# A nanobody interface with a putative amidophosphoribosyltransferase

The target was a putative amidophosphoribosyltransferase from Lewinellaceae.

Target sequence: MEVKIACPKCDWEPDGHKHWICDNCSTVFDTFETTGICPSCKKQFKDTECISCTKLSPHLDWYRNLDDWLMEQLAKIRERILADTE

Starting nanobody, numbered sequentially: QWQLVESGGGLVQAGGSLRLSCTASGFTFELVNMGWYRQTAGNEREWVALIDSDGNPDYADSVKGRFTISRDNAKNTVYLQMNSLKPEDTAVYYCTAYEPTDDSFRVVYWGQGTPVTVSS

Here is the predicted structure of the unmutated complex.
């Protein structure tokens, strides 16, 4: 299962360009490259504006299948560790 | 649709002055932050100045005391008065706009850029 990044309201997919600004230090960056953290001052923000529909959504809502993907990764780690102890 | 149109760039001798203008449409202008960035060849865009929706300016250290940002909300226009220009101020200057952040990553919007050349 793969995580998909898309606007939760209009399905616009981030294009790898730096569209977002940190109001603390004026750094312009790609918030999906940094998972919602300013790369310069490390300020973390909760919501992300979509360039296509101009609406705000919680940054985490952009990551589709994230919970399922995380559970899958944790299961793989557990299997690896338990196999080594046997 | 947000649009930003810069003007006022050109060639000027060191020690001279230029005034850049940027006219904005597609926003409620009095509610947004406006700014200027500049870019030299081979480098990332560098922040120059910001004026918030309340009219409070802020500047990069390299331009403090020489550049003044201002806004005219009646004309939907932001200005950058550049005095005591140096050759290192040579760059393409970009107008920017974004809505004030409230724990949100806001999209920054860009003009097309206006070139400024400062000759020695």
């Amino acid at each position: 299962m793969e995580v998909k990044i898309a606007c939760p309201k209009c399905d616009w997919e981030p294009d790898g360009h730096k569209h977002w600004i940190c109001d603390n230090c004026s750094t312009v960056f790609d918030t999906f490259e940094t998972t919602g953290i300013c790369p310069s001052c490390k300020k973390q923000f909760k919501d992300t504006e979509c360039i296509s529909c101009t609406k705000l959504s919680p940054h985490l809502d952009w990551y589709r299948n994230l919970d399922d993907w995380l559970m899958e990764q944790l299961a793989k780690i557990r299997e690896r560790i338990l196999a080594d102890t046997e | 649709q947000w649009q930003l149109v810069e003007s006022g760039g050109g060639l000027v001798q060191a020690g001279g002055s230029l005034r850049l203008s940027c006219t904005a449409s597609g926003f409620t202008f009095e509610l947004v932050n406006m700014g200027w960035y500049r870019q030299t060849a081979g480098n990332e865009r560098e922040w120059v100045a910001l004026i918030d929706s309340d009219g409070n300016p802020d500047y990069a250290d390299s331009v403090k005391g020489r550049f003044t940002i201002s806004r005219d909300n009646a004309k939907n226009t932001v200005y950058l008065q550049m005095n005591s220009l140096k050759p290192e101020d040579t760059a393409v200057y970009y107008c920017t706009a974004y809505e004030p952040t409230d724990d949100s990553f806001r999209v920054v919007y860009w003009g097309q850029g206006t070139p400024v050349t400062v000759s020695s």

All structures and binding outcomes described here were computed, not measured.

## The middle of CDR3

The first trial, S104G, changed a serine in the binder's CDR3 loop that rested against target D47 and L56. The result was a predicted loss. The variant could not be placed reliably on the target, so its contacts are unknown, but glycine's flexibility may have made the bound conformation harder to hold.

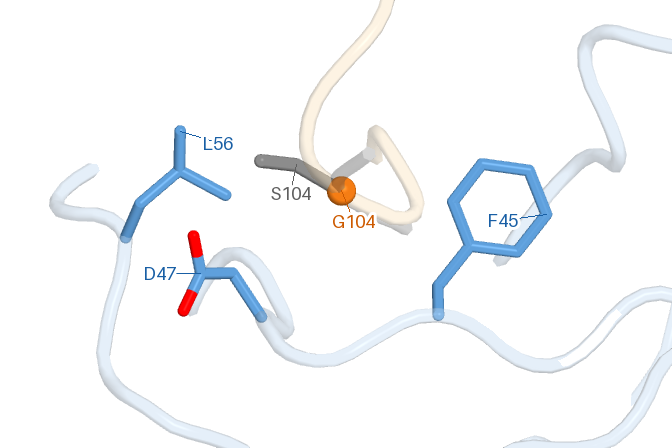
S104G near target F45, D47 and L56, with the old side chain in gray, the new residue in orange and target residues in blue. Here and below, any dashes link polar atoms that lie close in one sampled model; the text counts only contacts that most of the models share.

F105P replaced a ring that lay among target W20, F29, T31, G36, I37 and F45, on a backbone hydrogen-bonded to that of D47 and E49. Predicted binding was weaker. No dependable model of the complex emerged, although proline's lack of an amide hydrogen would be expected to disturb the backbone pairing.

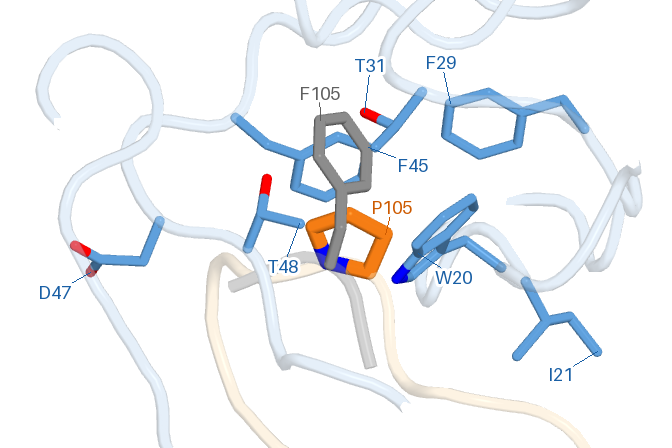
F105P among target W20, F29, T31 and F45.

T101S removed a methyl group from a CDR3 threonine in contact with target D23 and F45. This variant was predicted to bind more tightly and became the parent sequence. Serine only grazed those residues, and contacts of binder F105 with target T31 and binder R106 with target E49 loosened. These changes do not explain the gain.

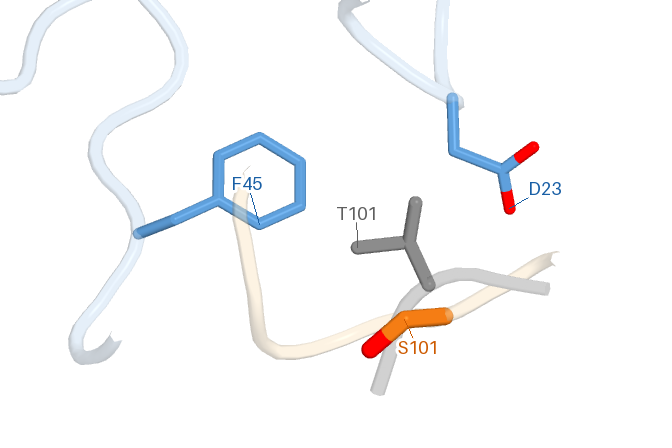
T101S beside target D23 and F45.

F105P was then tried with S101 in place, where the ring touched target W20, F29, G36, I37 and F45 and the backbone paired with D47 and E49. The mutation was expected to reduce affinity. Proline still reached W20, F29 and F45, but the pairing vanished, as did the backbone bonds from binder D103 to target K46 and D47. New contacts elsewhere, with target D23 and H19, apparently could not offset the disrupted backbone.

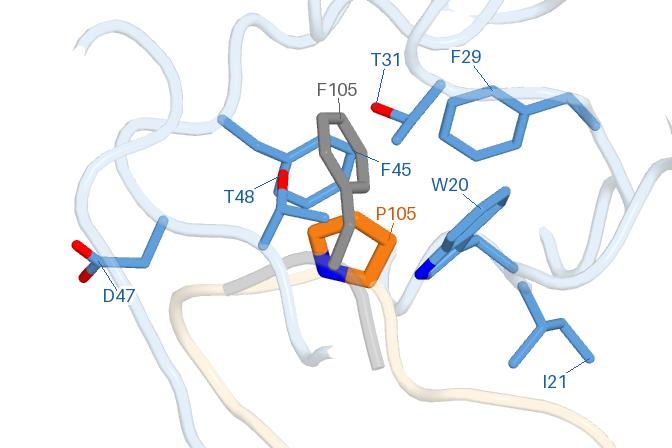
F105P in the S101 background, with target W20, F29, F45 and D47.

D103V altered a CDR3 aspartate that bonded, backbone to backbone, with target K46 and D47. Predicted binding was essentially unchanged, and D103 stayed. Valine made the same bonds, suggesting that the charge mattered little here.

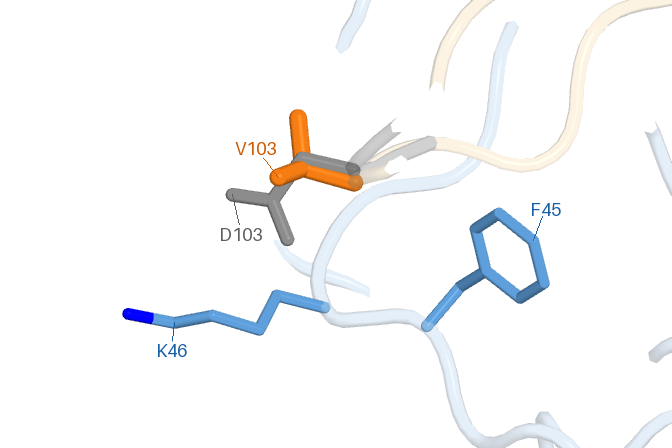
D103V next to target F45 and K46.

F105Y added a hydroxyl to the ring in the pocket lined by target W20, F29 and F45. It brought neither a predicted gain nor a loss, and was not kept. Tyrosine preserved the backbone pairing and added hydrogen bonds to the main chain of target G36, C38 and K43. The cost of stripping water from the hydroxyl may have cancelled their benefit.

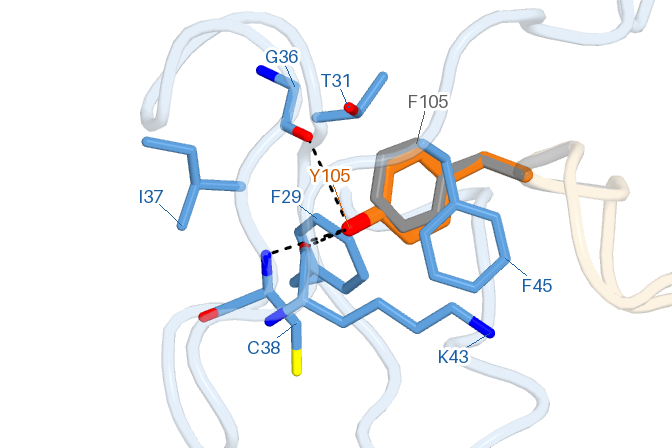
F105Y with target F29, G36, C38, K43 and F45.

## Charged positions of CDR3

E99R reversed the charge of a binder residue that had no persistent contact with the target. The outcome was a predicted gain, and R99 joined S101 in the parent sequence. Arginine formed a salt bridge with target E49, while binder F105 regained its contact with target T31. A cation probably suited this acidic neighborhood better than another carboxylate.

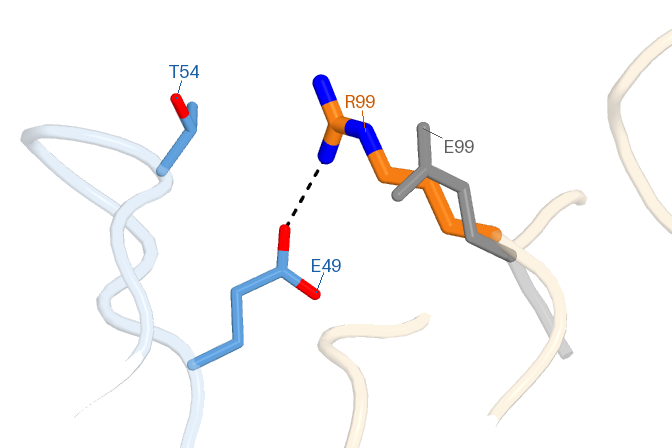
E99R near target E49 and T54.

D103W put a bulky ring at a position that, in this parent sequence, only brushed target D23, F45, K46 and D47. The variant was predicted to bind far more weakly. Its placement was too uncertain to assign contacts. Since valine had been tolerated, tryptophan's size was a likelier cause than the missing charge.

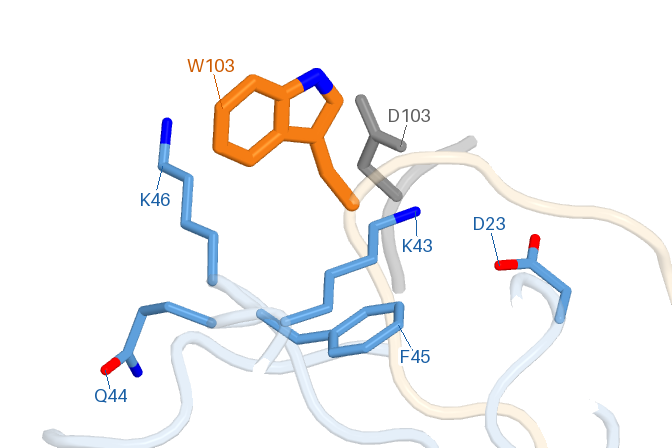
D103W with target D23, K43, F45 and K46.

R106V replaced an arginine that formed a salt bridge with target E49, lay against L56 and paired with the backbone of I21. A predicted loss followed. Valine kept only the backbone bond, which suggests that the long, charged side chain had contributed in its own right.

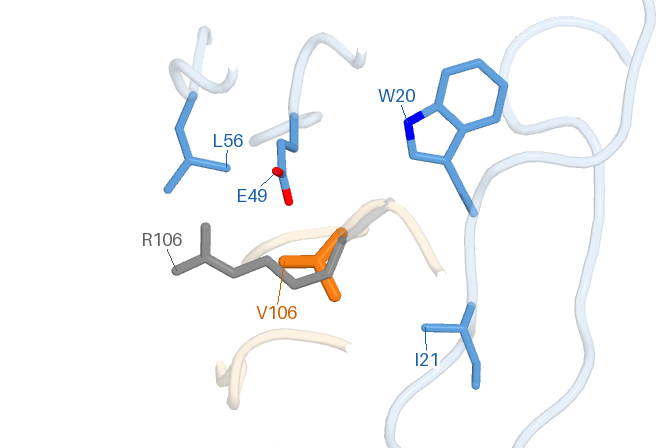
R106V beside target I21, E49 and L56.

## The hydrophobic surface around target W20

V107T introduced a hydroxyl into a CDR3 side chain nestled against target W20, E49 and I51, at a position whose backbone also bonded to E49. Predicted binding was much weaker. Threonine retained the contacts with E49 and I51 but lost W20. Because the two side chains are so alike in shape, polarity was the probable cause.

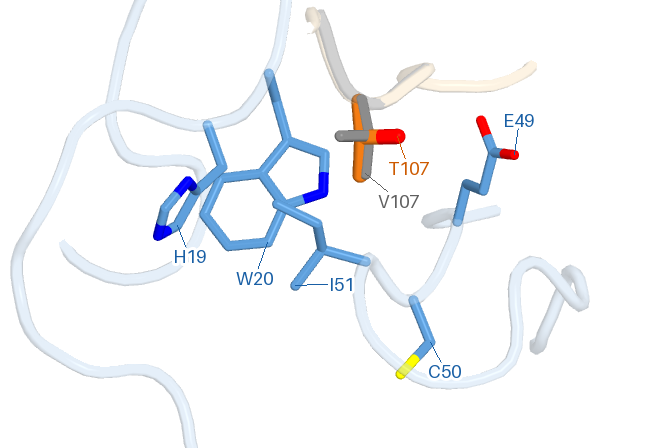
V107T against target W20, E49 and I51.

V107G removed that same side chain from target W20, E49 and I51 altogether. This was expected to reduce affinity greatly. Glycine made only glancing contact, and although binder Y109 now reached E49 and I51, binder Y37 and W47 lost their hold on target S26, and binder V108 on target V28. The valine thus appeared to help seat the wider interface.

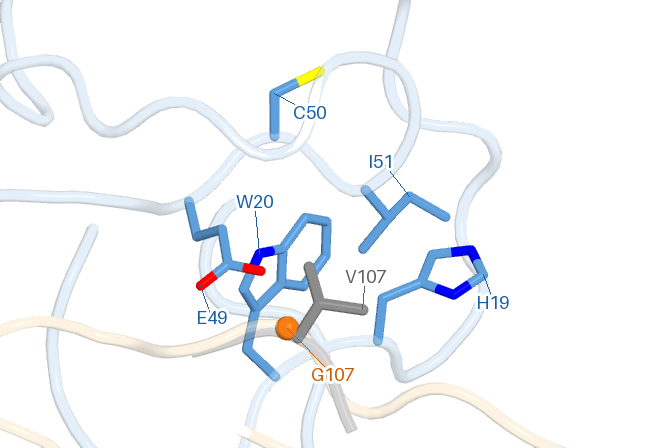
V107G with target H19, W20, E49 and I51.

V108E placed a charge at the next CDR3 position, where valine touched target I21 and V28 and paired with the backbone of H19. The predicted loss was large. No trustworthy bound structure was obtained, but burying a carboxylate against nonpolar side chains would plausibly be costly.

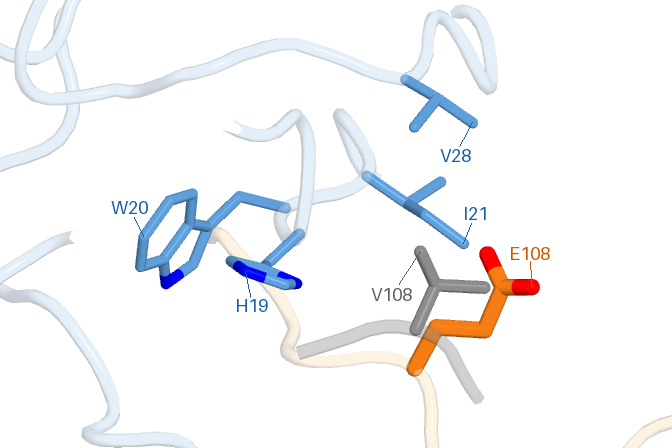
V108E near target H19, I21 and V28.

F105V put a smaller, branched side chain in place of the ring that contacted target W20, F29, T31, G36, I37 and F45. The variant was predicted to bind much more tightly, and V105 entered the parent sequence. Valine gave up G36 and I37, added T48 and kept the other contacts, including the backbone pairing with D47 and E49. Binder D103 also gained a salt bridge with target K46. Valine favors an extended backbone, so it may have steadied the pairing that proline disrupted while still reaching the pocket.

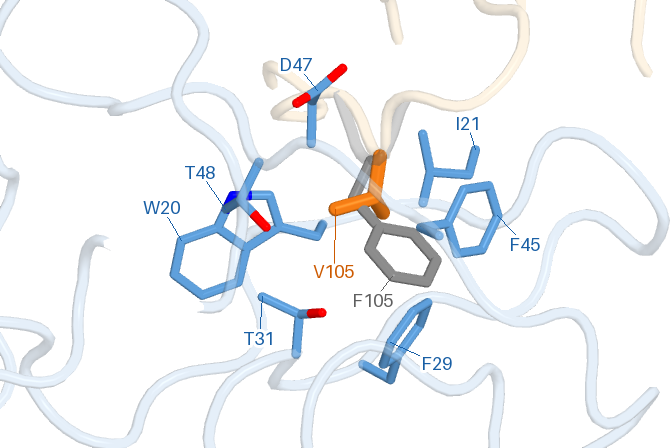
F105V among target W20, F29, T31, F45 and T48.

## The N-terminal side of CDR3

D102M changed a binder aspartate whose backbone was hydrogen-bonded to target K43. Predicted affinity was about the same, and the mutation was set aside. Methionine kept that bond, which needs no particular side chain. The salt bridge from binder D103 to target K46 disappeared, suggesting it had contributed little.

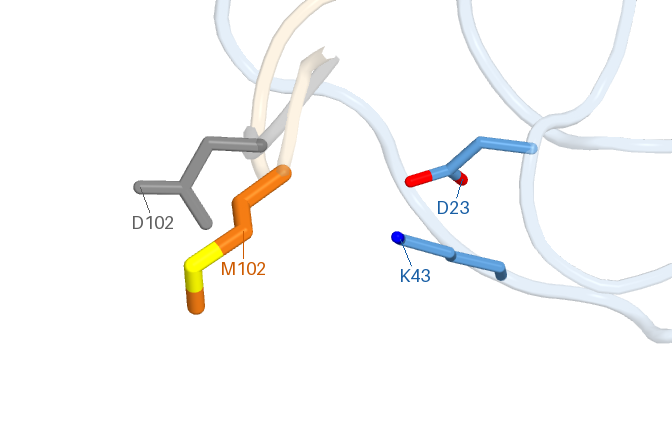
D102M near target D23 and K43.

Y98H exchanged a binder ring lying on target I21 for a smaller one. The prediction was neutral, so Y98 remained. Histidine also lay on I21 and seemed an adequate substitute, even though binder D102 came close to the like-charged target D23 and the salt bridge to target K46 was lost.

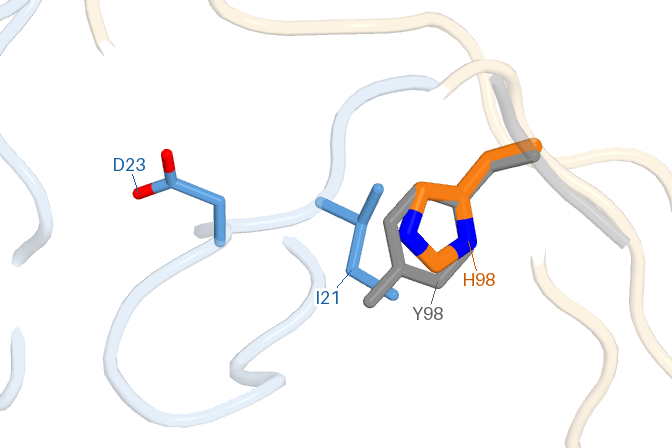
Y98H beside target I21 and D23.

D102Y brought an aromatic side chain to the position whose backbone bonded to target K43. Predicted binding held level, and the parent sequence kept D102. Tyrosine made the same bond and added no contacts, consistent with a side chain that took little part in the interface.

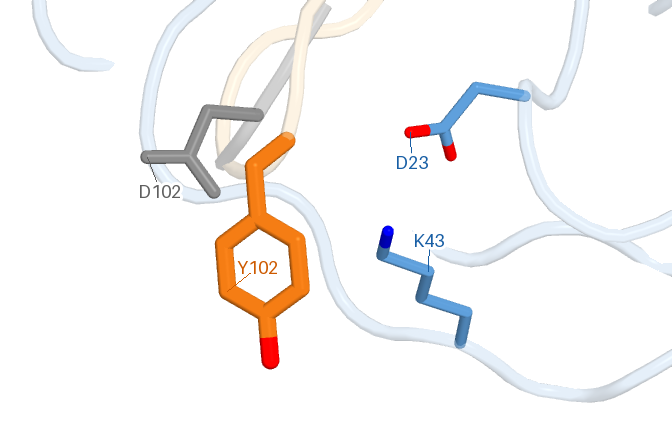
D102Y near target D23 and K43.

R99K substituted lysine for the binder arginine paired with target E49. No appreciable change in affinity was predicted, and R99 was retained. Lysine formed the same salt bridge, so the positive charge probably mattered more than the group carrying it.

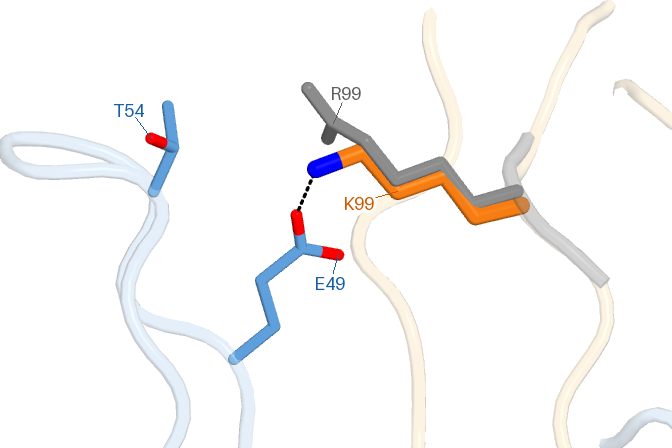
R99K with target E49 and T54.

## The whole interface

The best design was E99R+T101S+F105V. Its interface was modelled with confidence, and it was predicted to bind much more tightly than the starting nanobody.

Final sequence: QWQLVESGGGLVQAGGSLRLSCTASGFTFELVNMGWYRQTAGNEREWVALIDSDGNPDYADSVKGRFTISRDNAKNTVYLQMNSLKPEDTAVYYCTAYRPSDDSVRVVYWGQGTPVTVSS

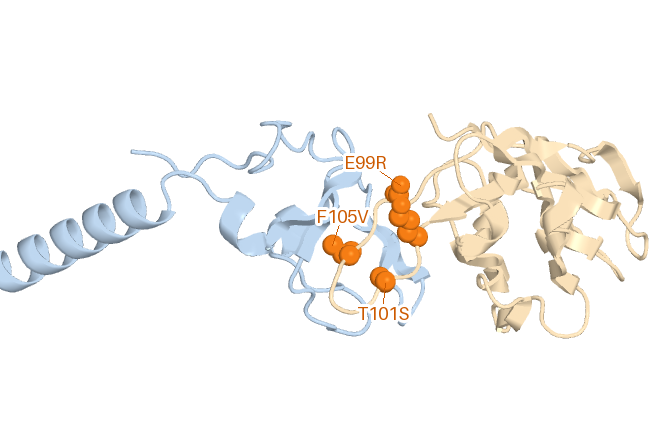
The final complex, with the target in pale blue, the binder in pale orange and the side chains of R99, S101 and V105 as orange spheres.

The predictions favored a CDR3 whose backbone paired with the target on both sides: binder 103 and 105 with target K46, D47 and E49, and binder 106 and 108 with target I21 and H19. Along this stretch they favored compact, branched, nonpolar side chains, with valine at 105 against target W20, F29 and F45, at 107 against W20 and I51, and at 108 against I21 and V28. Binder framework residues Y37, E44, W47 and W110 added contacts with target K18, S26 and V28 but were never varied.

Around target E49, the predictions favored positive charge, either arginine or lysine at binder 99 and arginine at 106. Serine was preferred to threonine at binder 101, and in the final model it was hydrogen-bonded to target D23. Binder 102 accepted quite different side chains, while 98 tolerated histidine and 103 valine. The changes to avoid, on these predictions, were glycine at 104 or 107, proline at 105, tryptophan at 103, a short uncharged residue at 106, a polar one at 107 and an acidic one at 108.